# Shaping a minibinder around a tryptophan of ribonuclease P

A tryptophan on a helix is the most distinctive residue of this site on ribonuclease P from Heteroderinae. Around it lie a histidine, small hydrophobic side chains and a nearby strand. The binder has 63 residues and meets this surface with two helices joined by a loop.

The target sequence, possibly one domain of the protein: MMEKRRWRASQGGMEPGKVHKLTVNLEFGGVRVERFTFEDFQALVDSAIGRVLGTSAPTYAVCSFDGHAMRGALLADGADLHILWAALSVYGMHFEQPMAFHLYSVHKQRQIE

The starting binder: NKKKKKKKLIELEREWTIKFKIFLESFKNAVKNDEDIEIVLDIMQNALKIIIKIFIKELKKIQ

A model of the two together, with the target as the first chain:
């Protein structure tokens, strides 16, 4: 009774596992890209991870994109972040459009957004 | 054939110079943006191992 209640409170309630948030900035070279949306970011990330990793790709979820900052984020297990970041970091050409992902931050998803 | 292979190698070198530069800039950003730099450094270290394997694989395609 008392230890269980204290344990949950001190650990922030739910244990969502080891989910981490990987935040990246997106840069395009060459031809200008107009009206880049969350859906465009989703497709870009899916292409980068799929083409670099193929069937070995870990599970991830694209969770946000800010078109003014050109900054978006993925959620994934912390054990898989290095795999996902490696794929994003080497992806430099999207359908003949030069581009780059820049690492912005990595955070444990334990804290309140 | 040989001239074509050399052109592919030059392009690969140019591409990967940019990729490694961007990767190294991430150390700078990690120190600046994250409080838990040990997690970021661990991710960067292990990602580098994968990136090197990808690079070697790309080199072998030119052979």
């Amino acid at each position: 009774m008392m230890e269980k209640r204290r344990w949950r409170a001190s650990q922030g309630g739910m244990e969502p596992g080891k989910v981490h948030k990987l935040t990246v900035n997106l840069e395009f070279g060459g031809v200008r890209v107009e009206r880049f949306t969350f859906e465009d970011f989703q497709a870009l990330v899916d292409s980068a991870i799929g083409r670099v990793l193929g069937t070995s790709a870990p599970t991830y979820a694209v969770c946000s994109f800010d078109g003014h900052a050109m900054r978006g984020a993925l959620l994934a297990d912390g054990a898989d972040l290095h795999i996902l970041w490696a794929a994003l970091s080497v992806y430099g050409m999207h359908f003949e459009q030069p581009m780059a992902f820049h690492l912005y931050s990595v955070h444990k998803q334990r804290q309140i957004e | 054939n040989k001239k074509k292979k050399k052109k592919k190698l030059i392009e690969l070198e140019r591409e990967w110079t940019i990729k490694f530069k961007i990767f190294l800039e991430s150390f700078k950003n990690a120190v600046k943006n994250d409080e838990d730099i040990e997690i970021v450094l661990d991710i960067m270290q292990n990602a580098l191992k994968i990136i090197i394997k990808i690079f070697i694989k790309e080199l072998k395609k030119i052979q």

All structures and effects described here come from computation, and none was measured in an experiment. Each variant is made from the best design so far and compared with it.

## The first helix and the target's strand

Binder Asn33 rests against target Tyr104 and hydrogen-bonds to its backbone. What happens when N33L removes the polar group? The substitution is predicted to be tolerated, with no gain, so Asn33 stays. Leucine keeps the packing but loses the bond, which suggests that this bond is dispensable.

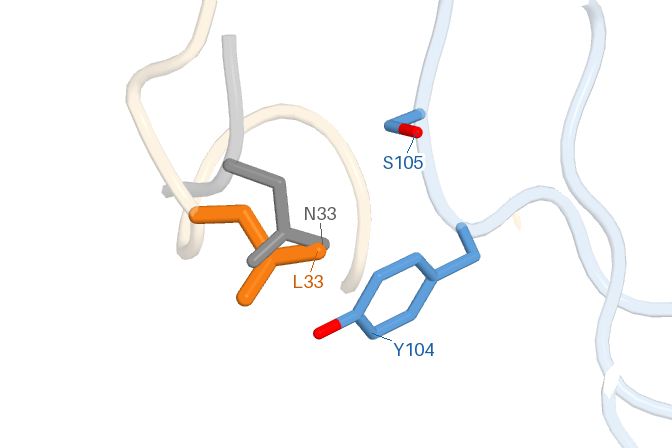
N33L beside target Tyr104 and Ser105, with the old side chain in gray, the new one in orange and target residues in blue. Each close-up shows one of several predicted models, with close polar atoms joined by dashes; only those that persist from model to model count as bonds in the text.

Binder Ser26 lies against target Trp85 and Leu103. Do these hydrophobic neighbors welcome S26I? The change is predicted to be severely damaging and is dropped. The complex no longer has a reliable modelled arrangement, so new contacts cannot be read. A bulky, branched side chain may simply not fit where serine does.

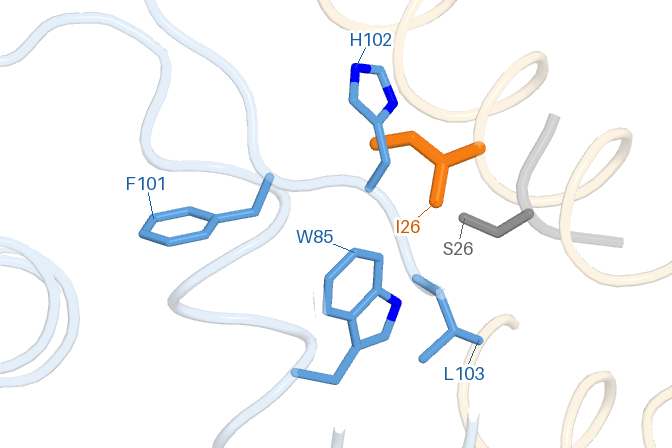
S26I with target Trp85, Phe101, His102 and Leu103.

## The second helix and the binder's loop

Binder Ile50 touches target His82, Ile83 and Ala86. Can the interface do without its side chain, as in I50G? This variant is predicted to be very damaging, and isoleucine remains. Glycine only grazes Ile83. Binder Ile54 picks up target Val52 and Leu53, while binder Trp16, Ser26 and Asn33 each lose an interaction. Lost packing and a more flexible helix probably let the binder shift.

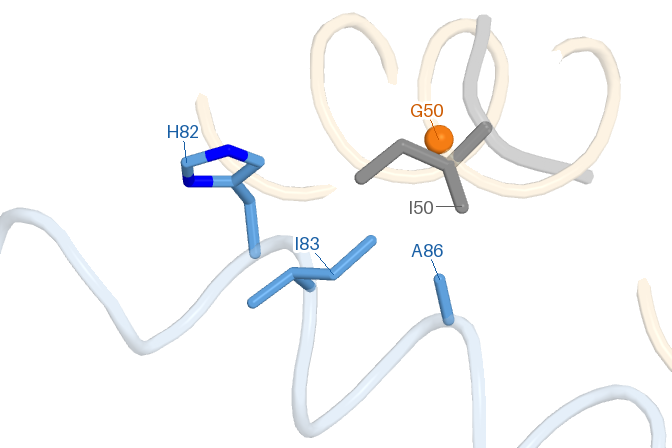
I50G with target His82, Ile83 and Ala86.

Next door, binder Ile51 covers target Ala86 and Val90. How does the longer, unbranched side chain of I51M fare? It is predicted to be tolerated, leaving the best design unchanged. Methionine covers the same two residues, so either hydrophobic shape seems to serve.

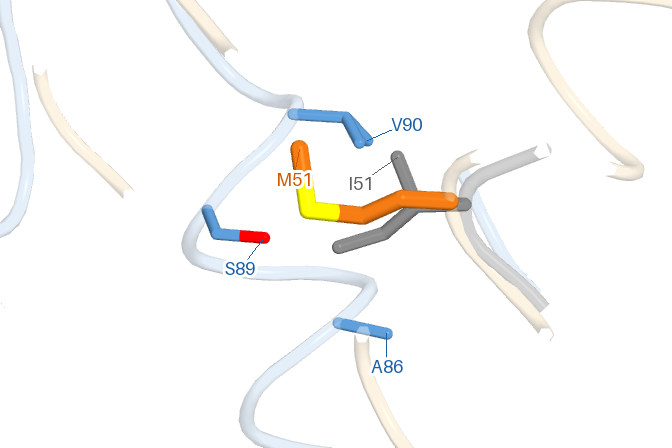
I51M with target Ala86, Ser89 and Val90.

Binder Val40 has no consistent contact with the target. Does the extra carbon of V40L matter? The prediction is neutral, and valine stays. Leucine just brushes target Leu103, and binder Ile39 gains contact with target His20, apparently too little to count.

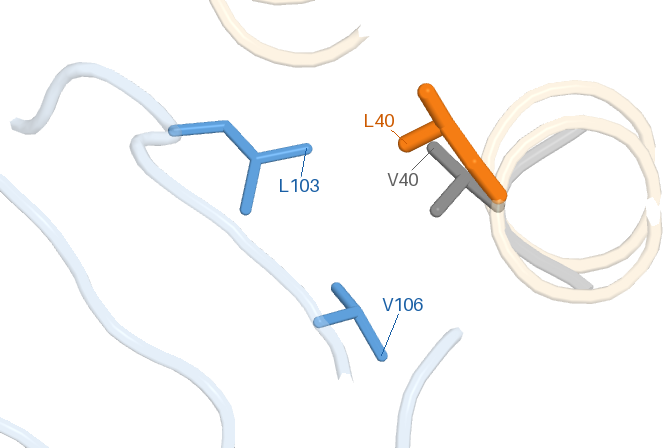
V40L with target Leu103 and Val106.

In the binder's loop, Asp34 leans on target Ser105 and hydrogen-bonds to the backbone of target Val106. What does a nonpolar replacement, D34V, do? It is predicted to be tolerated but is not carried forward. Valine makes no lasting contact, so this design does not appear to depend on the aspartate's interactions.

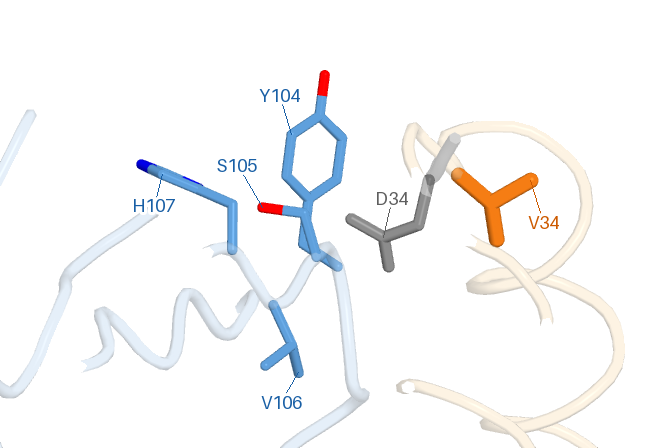
D34V with target Tyr104, Ser105, Val106 and His107.

Binder Ile43 sits among target Leu81, His82 and Val106. Can I43L, which only moves a branch along the side chain, make a difference? The substitution is predicted to be advantageous, and this variant becomes the best design so far. Leucine keeps all three partners and adds target Met14, Trp85 and Leu103. Elsewhere, binder Asp42 reaches target Gly13, while binder Ile50 leaves target Ile83. Branching farther from the backbone probably fills the hydrophobic space between the target's helix and strand more completely.

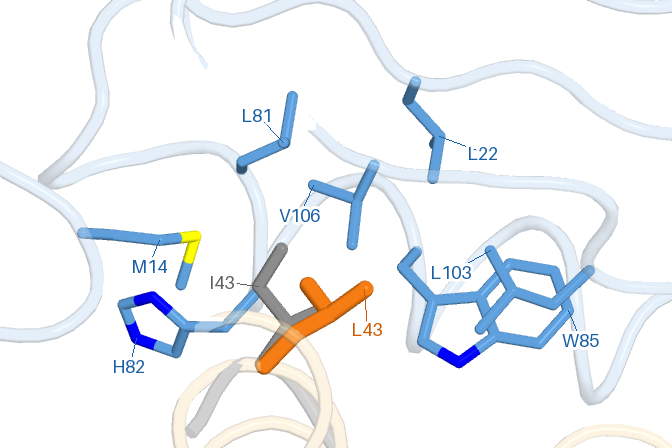
I43L with target Met14, Leu22, Leu81, His82, Trp85, Leu103 and Val106, the old binder laid onto the new pose.

## Along the target's helix

With Leu43 in place, binder Ala47 lies against target His82, Trp85 and Ala86. Is there room for the hydroxyl of A47S? Serine is predicted to be tolerated, without displacing alanine from the best design. It keeps those contacts and hydrogen-bonds to the backbone of His82. The bond may merely repay the cost of taking a hydroxyl out of water.

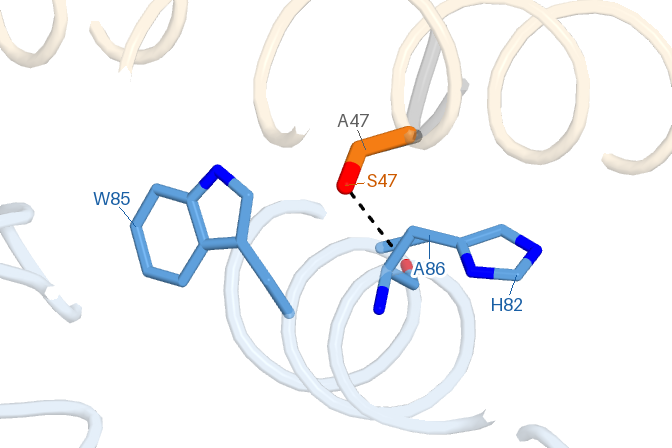
A47S with target His82, Trp85 and Ala86.

At the end of the target's helix, binder Lys19 touches target Val90 and hydrogen-bonds to its backbone. What follows from K19R, which preserves the positive charge? No appreciable change is predicted, and lysine stays. Arginine makes the same contacts, as suits another long side chain with a hydrogen-bond donor at its tip.

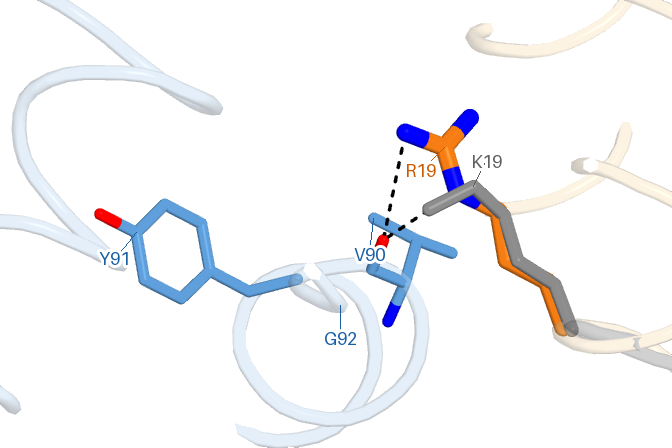
K19R with target Val90, Tyr91 and Gly92.

## Around the binder's loop

Binder Ile39 now contacts target Gly13 and Val106. How does the polar substitution I39N fare? It is predicted to be tolerated and is not kept. Asparagine gives up both partners for target Met14, suggesting that this position does not demand a hydrophobic residue.

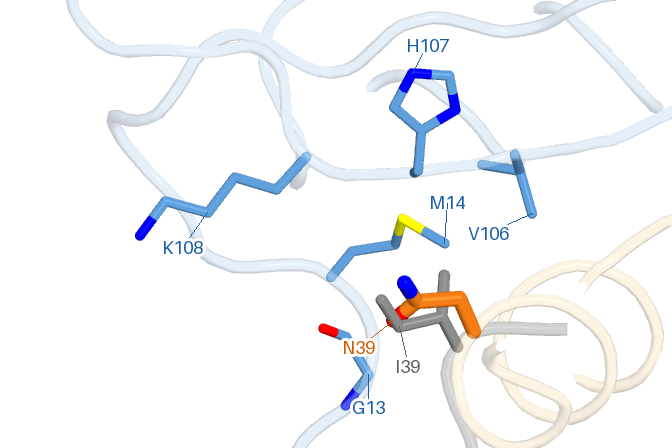
I39N with target Gly13, Met14, Val106, His107 and Lys108.

In the design carrying Leu43, binder Asp34 no longer holds a steady contact with the target. What comes of shortening it with D34S? The predicted effect is advantageous, and Ser34 joins the best design so far. Serine hydrogen-bonds to the backbone of target Val106, and binder Ile22 gains packing on target His102. A small, uncharged polar group may suit this approach to the strand. Since valine earlier lost such a bond without penalty, the bond alone may not explain the gain.

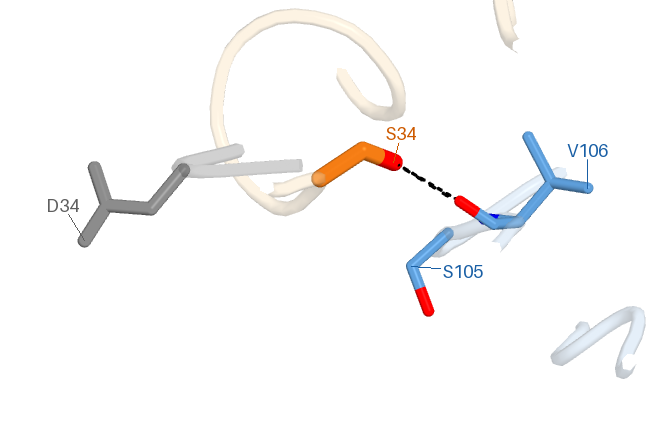
D34S with target Ser105 and Val106, the old binder laid onto the new pose.

## The target's helix and the loop beyond it

Binder Lys19 still packs against target Val90 and bonds to its backbone. Does K19R behave differently alongside Ser34? Once more it is predicted to be tolerated, and lysine remains. Arginine reproduces both interactions, so the two seem interchangeable here.

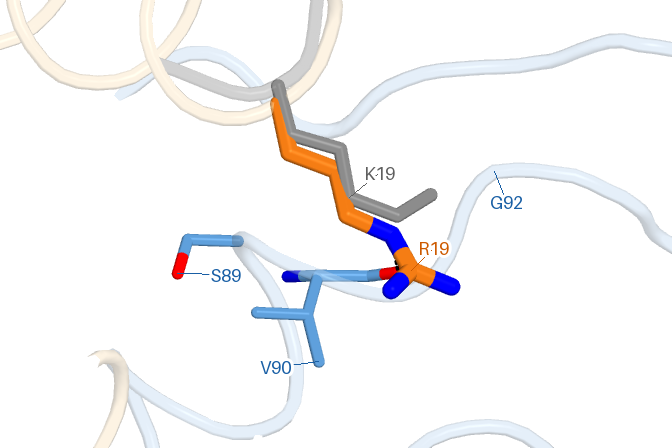
K19R with target Ser89, Val90 and Gly92.

Binder Ala47 likewise retains target His82, Trp85 and Ala86. And A47S in this background? The variant is predicted to be on a par with the best design, which keeps alanine. This time serine forms no hydrogen bond, and it loses contact with Trp85, as do binder Phe23 and Met44. The contacts do not explain why these losses cost so little.

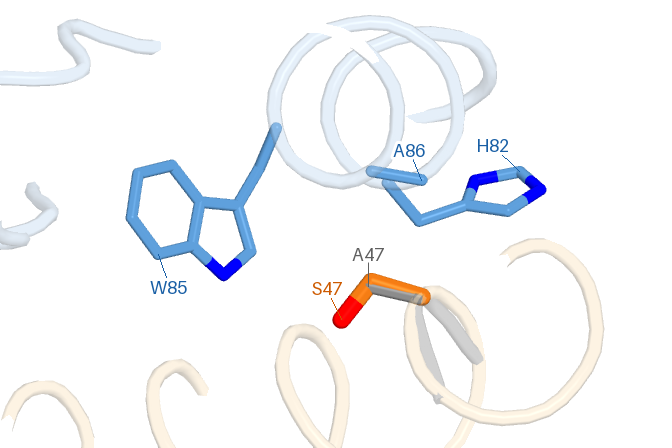
A47S with target His82, Trp85 and Ala86.

Binder Ile50 at this stage packs only against target Ala86. What if I50V trims one carbon from it? Valine is predicted to be tolerated, though it is not adopted. It holds on to Ala86, while binder Met44 loses target Trp85. Set beside the glycine variant, this suggests that a modest hydrophobic side chain is enough.

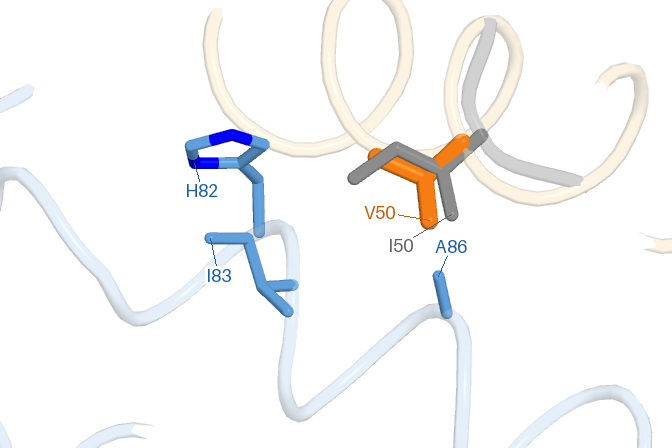
I50V with target His82, Ile83 and Ala86.

Binder Glu15 has no regular partner, Lys19 packs on and bonds to target Val90, and Asn46 touches target His82. What does E15Y+K19R+N46K do? Together the substitutions are predicted to be advantageous, and all three are carried forward. Binder Tyr15 hydrogen-bonds to the backbones of target Val90 and Gly92 and packs against Gly92. Binder Arg19 still touches Val90 but now bonds to the backbone of target Tyr91, and binder Lys46 keeps the His82 contact. Long donors plausibly suit the exposed backbone where the target's helix turns into a loop. No single substitution can be credited, however, and K19R alone was neutral.

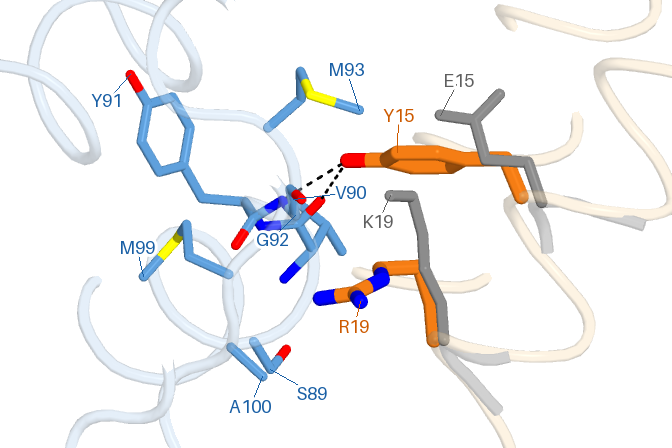
E15Y+K19R, two of the variant's substitutions, with target Ser89, Val90, Tyr91, Gly92, Met93, Met99 and Ala100.

## Beside the tryptophan

Binder Met44 rests on target Trp85. How does an aromatic neighbor, introduced by M44Y, compare? The ring is predicted to be tolerated, and methionine stays. Tyrosine touches Trp85 and target Leu103, and binder Arg19 gains target Gly92. Meanwhile, binder Ser26 and Ala47 lose Trp85, and binder Leu43 loses Leu103. The ring seems to redistribute packing rather than add to it.

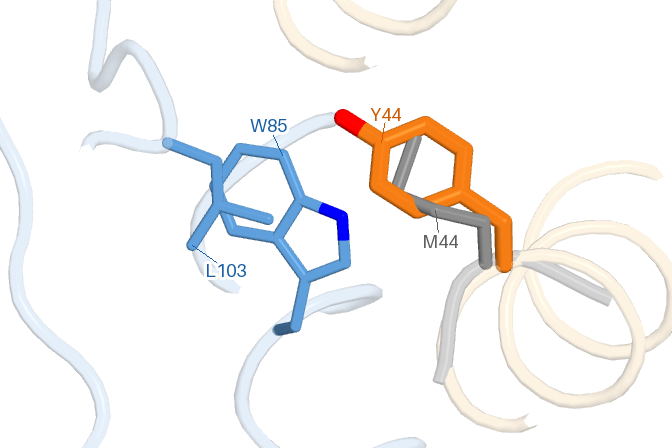
M44Y with target Trp85 and Leu103.

## What the target asks of a binder

The best design overall carries E15Y+K19R+D34S+I43L+N46K. It is predicted to be far better than the starting binder, with a confidently modelled interface.

Its sequence: NKKKKKKKLIELERYWTIRFKIFLESFKNAVKNSEDIEIVLDLMQKALKIIIKIFIKELKKIQ

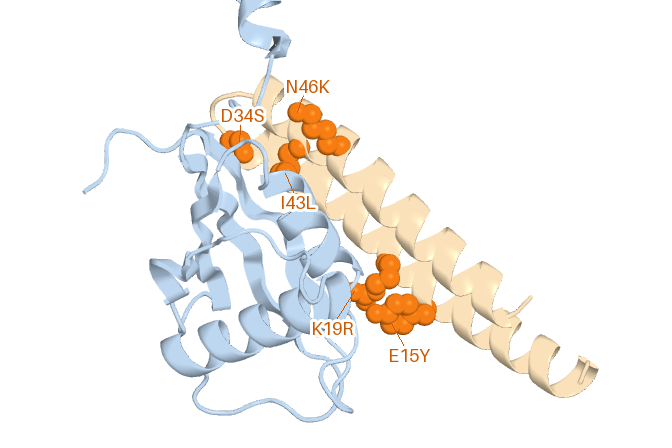
The whole final complex, with the target in pale blue, the binder in pale orange and the side chains that differ from the start as orange spheres.

The predictions favor a hydrophobic center around target Trp85. Leucine at binder position 43 bridges the target's helix and strand, while binder Phe23, Ser26, Met44 and Ala47 surround the tryptophan. Small side chains suit binder positions 26 and 47. Binder positions 50 and 51 cover target Ala86 with aliphatic groups, and valine at 50 or methionine at 51 also serves.

At the edges, the predictions favor side chains that can hydrogen-bond to the target's backbone: binder Ser34 near target Val106, and binder Tyr15 and Arg19 near target Val90 to Gly92, the latter pair supported only in combination with Lys46. Binder positions 33, 39, 40 and 44 accept the alternatives tried, without predicted benefit. The changes to avoid are isoleucine at binder position 26, where bulk probably does not fit, and glycine at 50, which strips a side chain from the contact with the target's helix.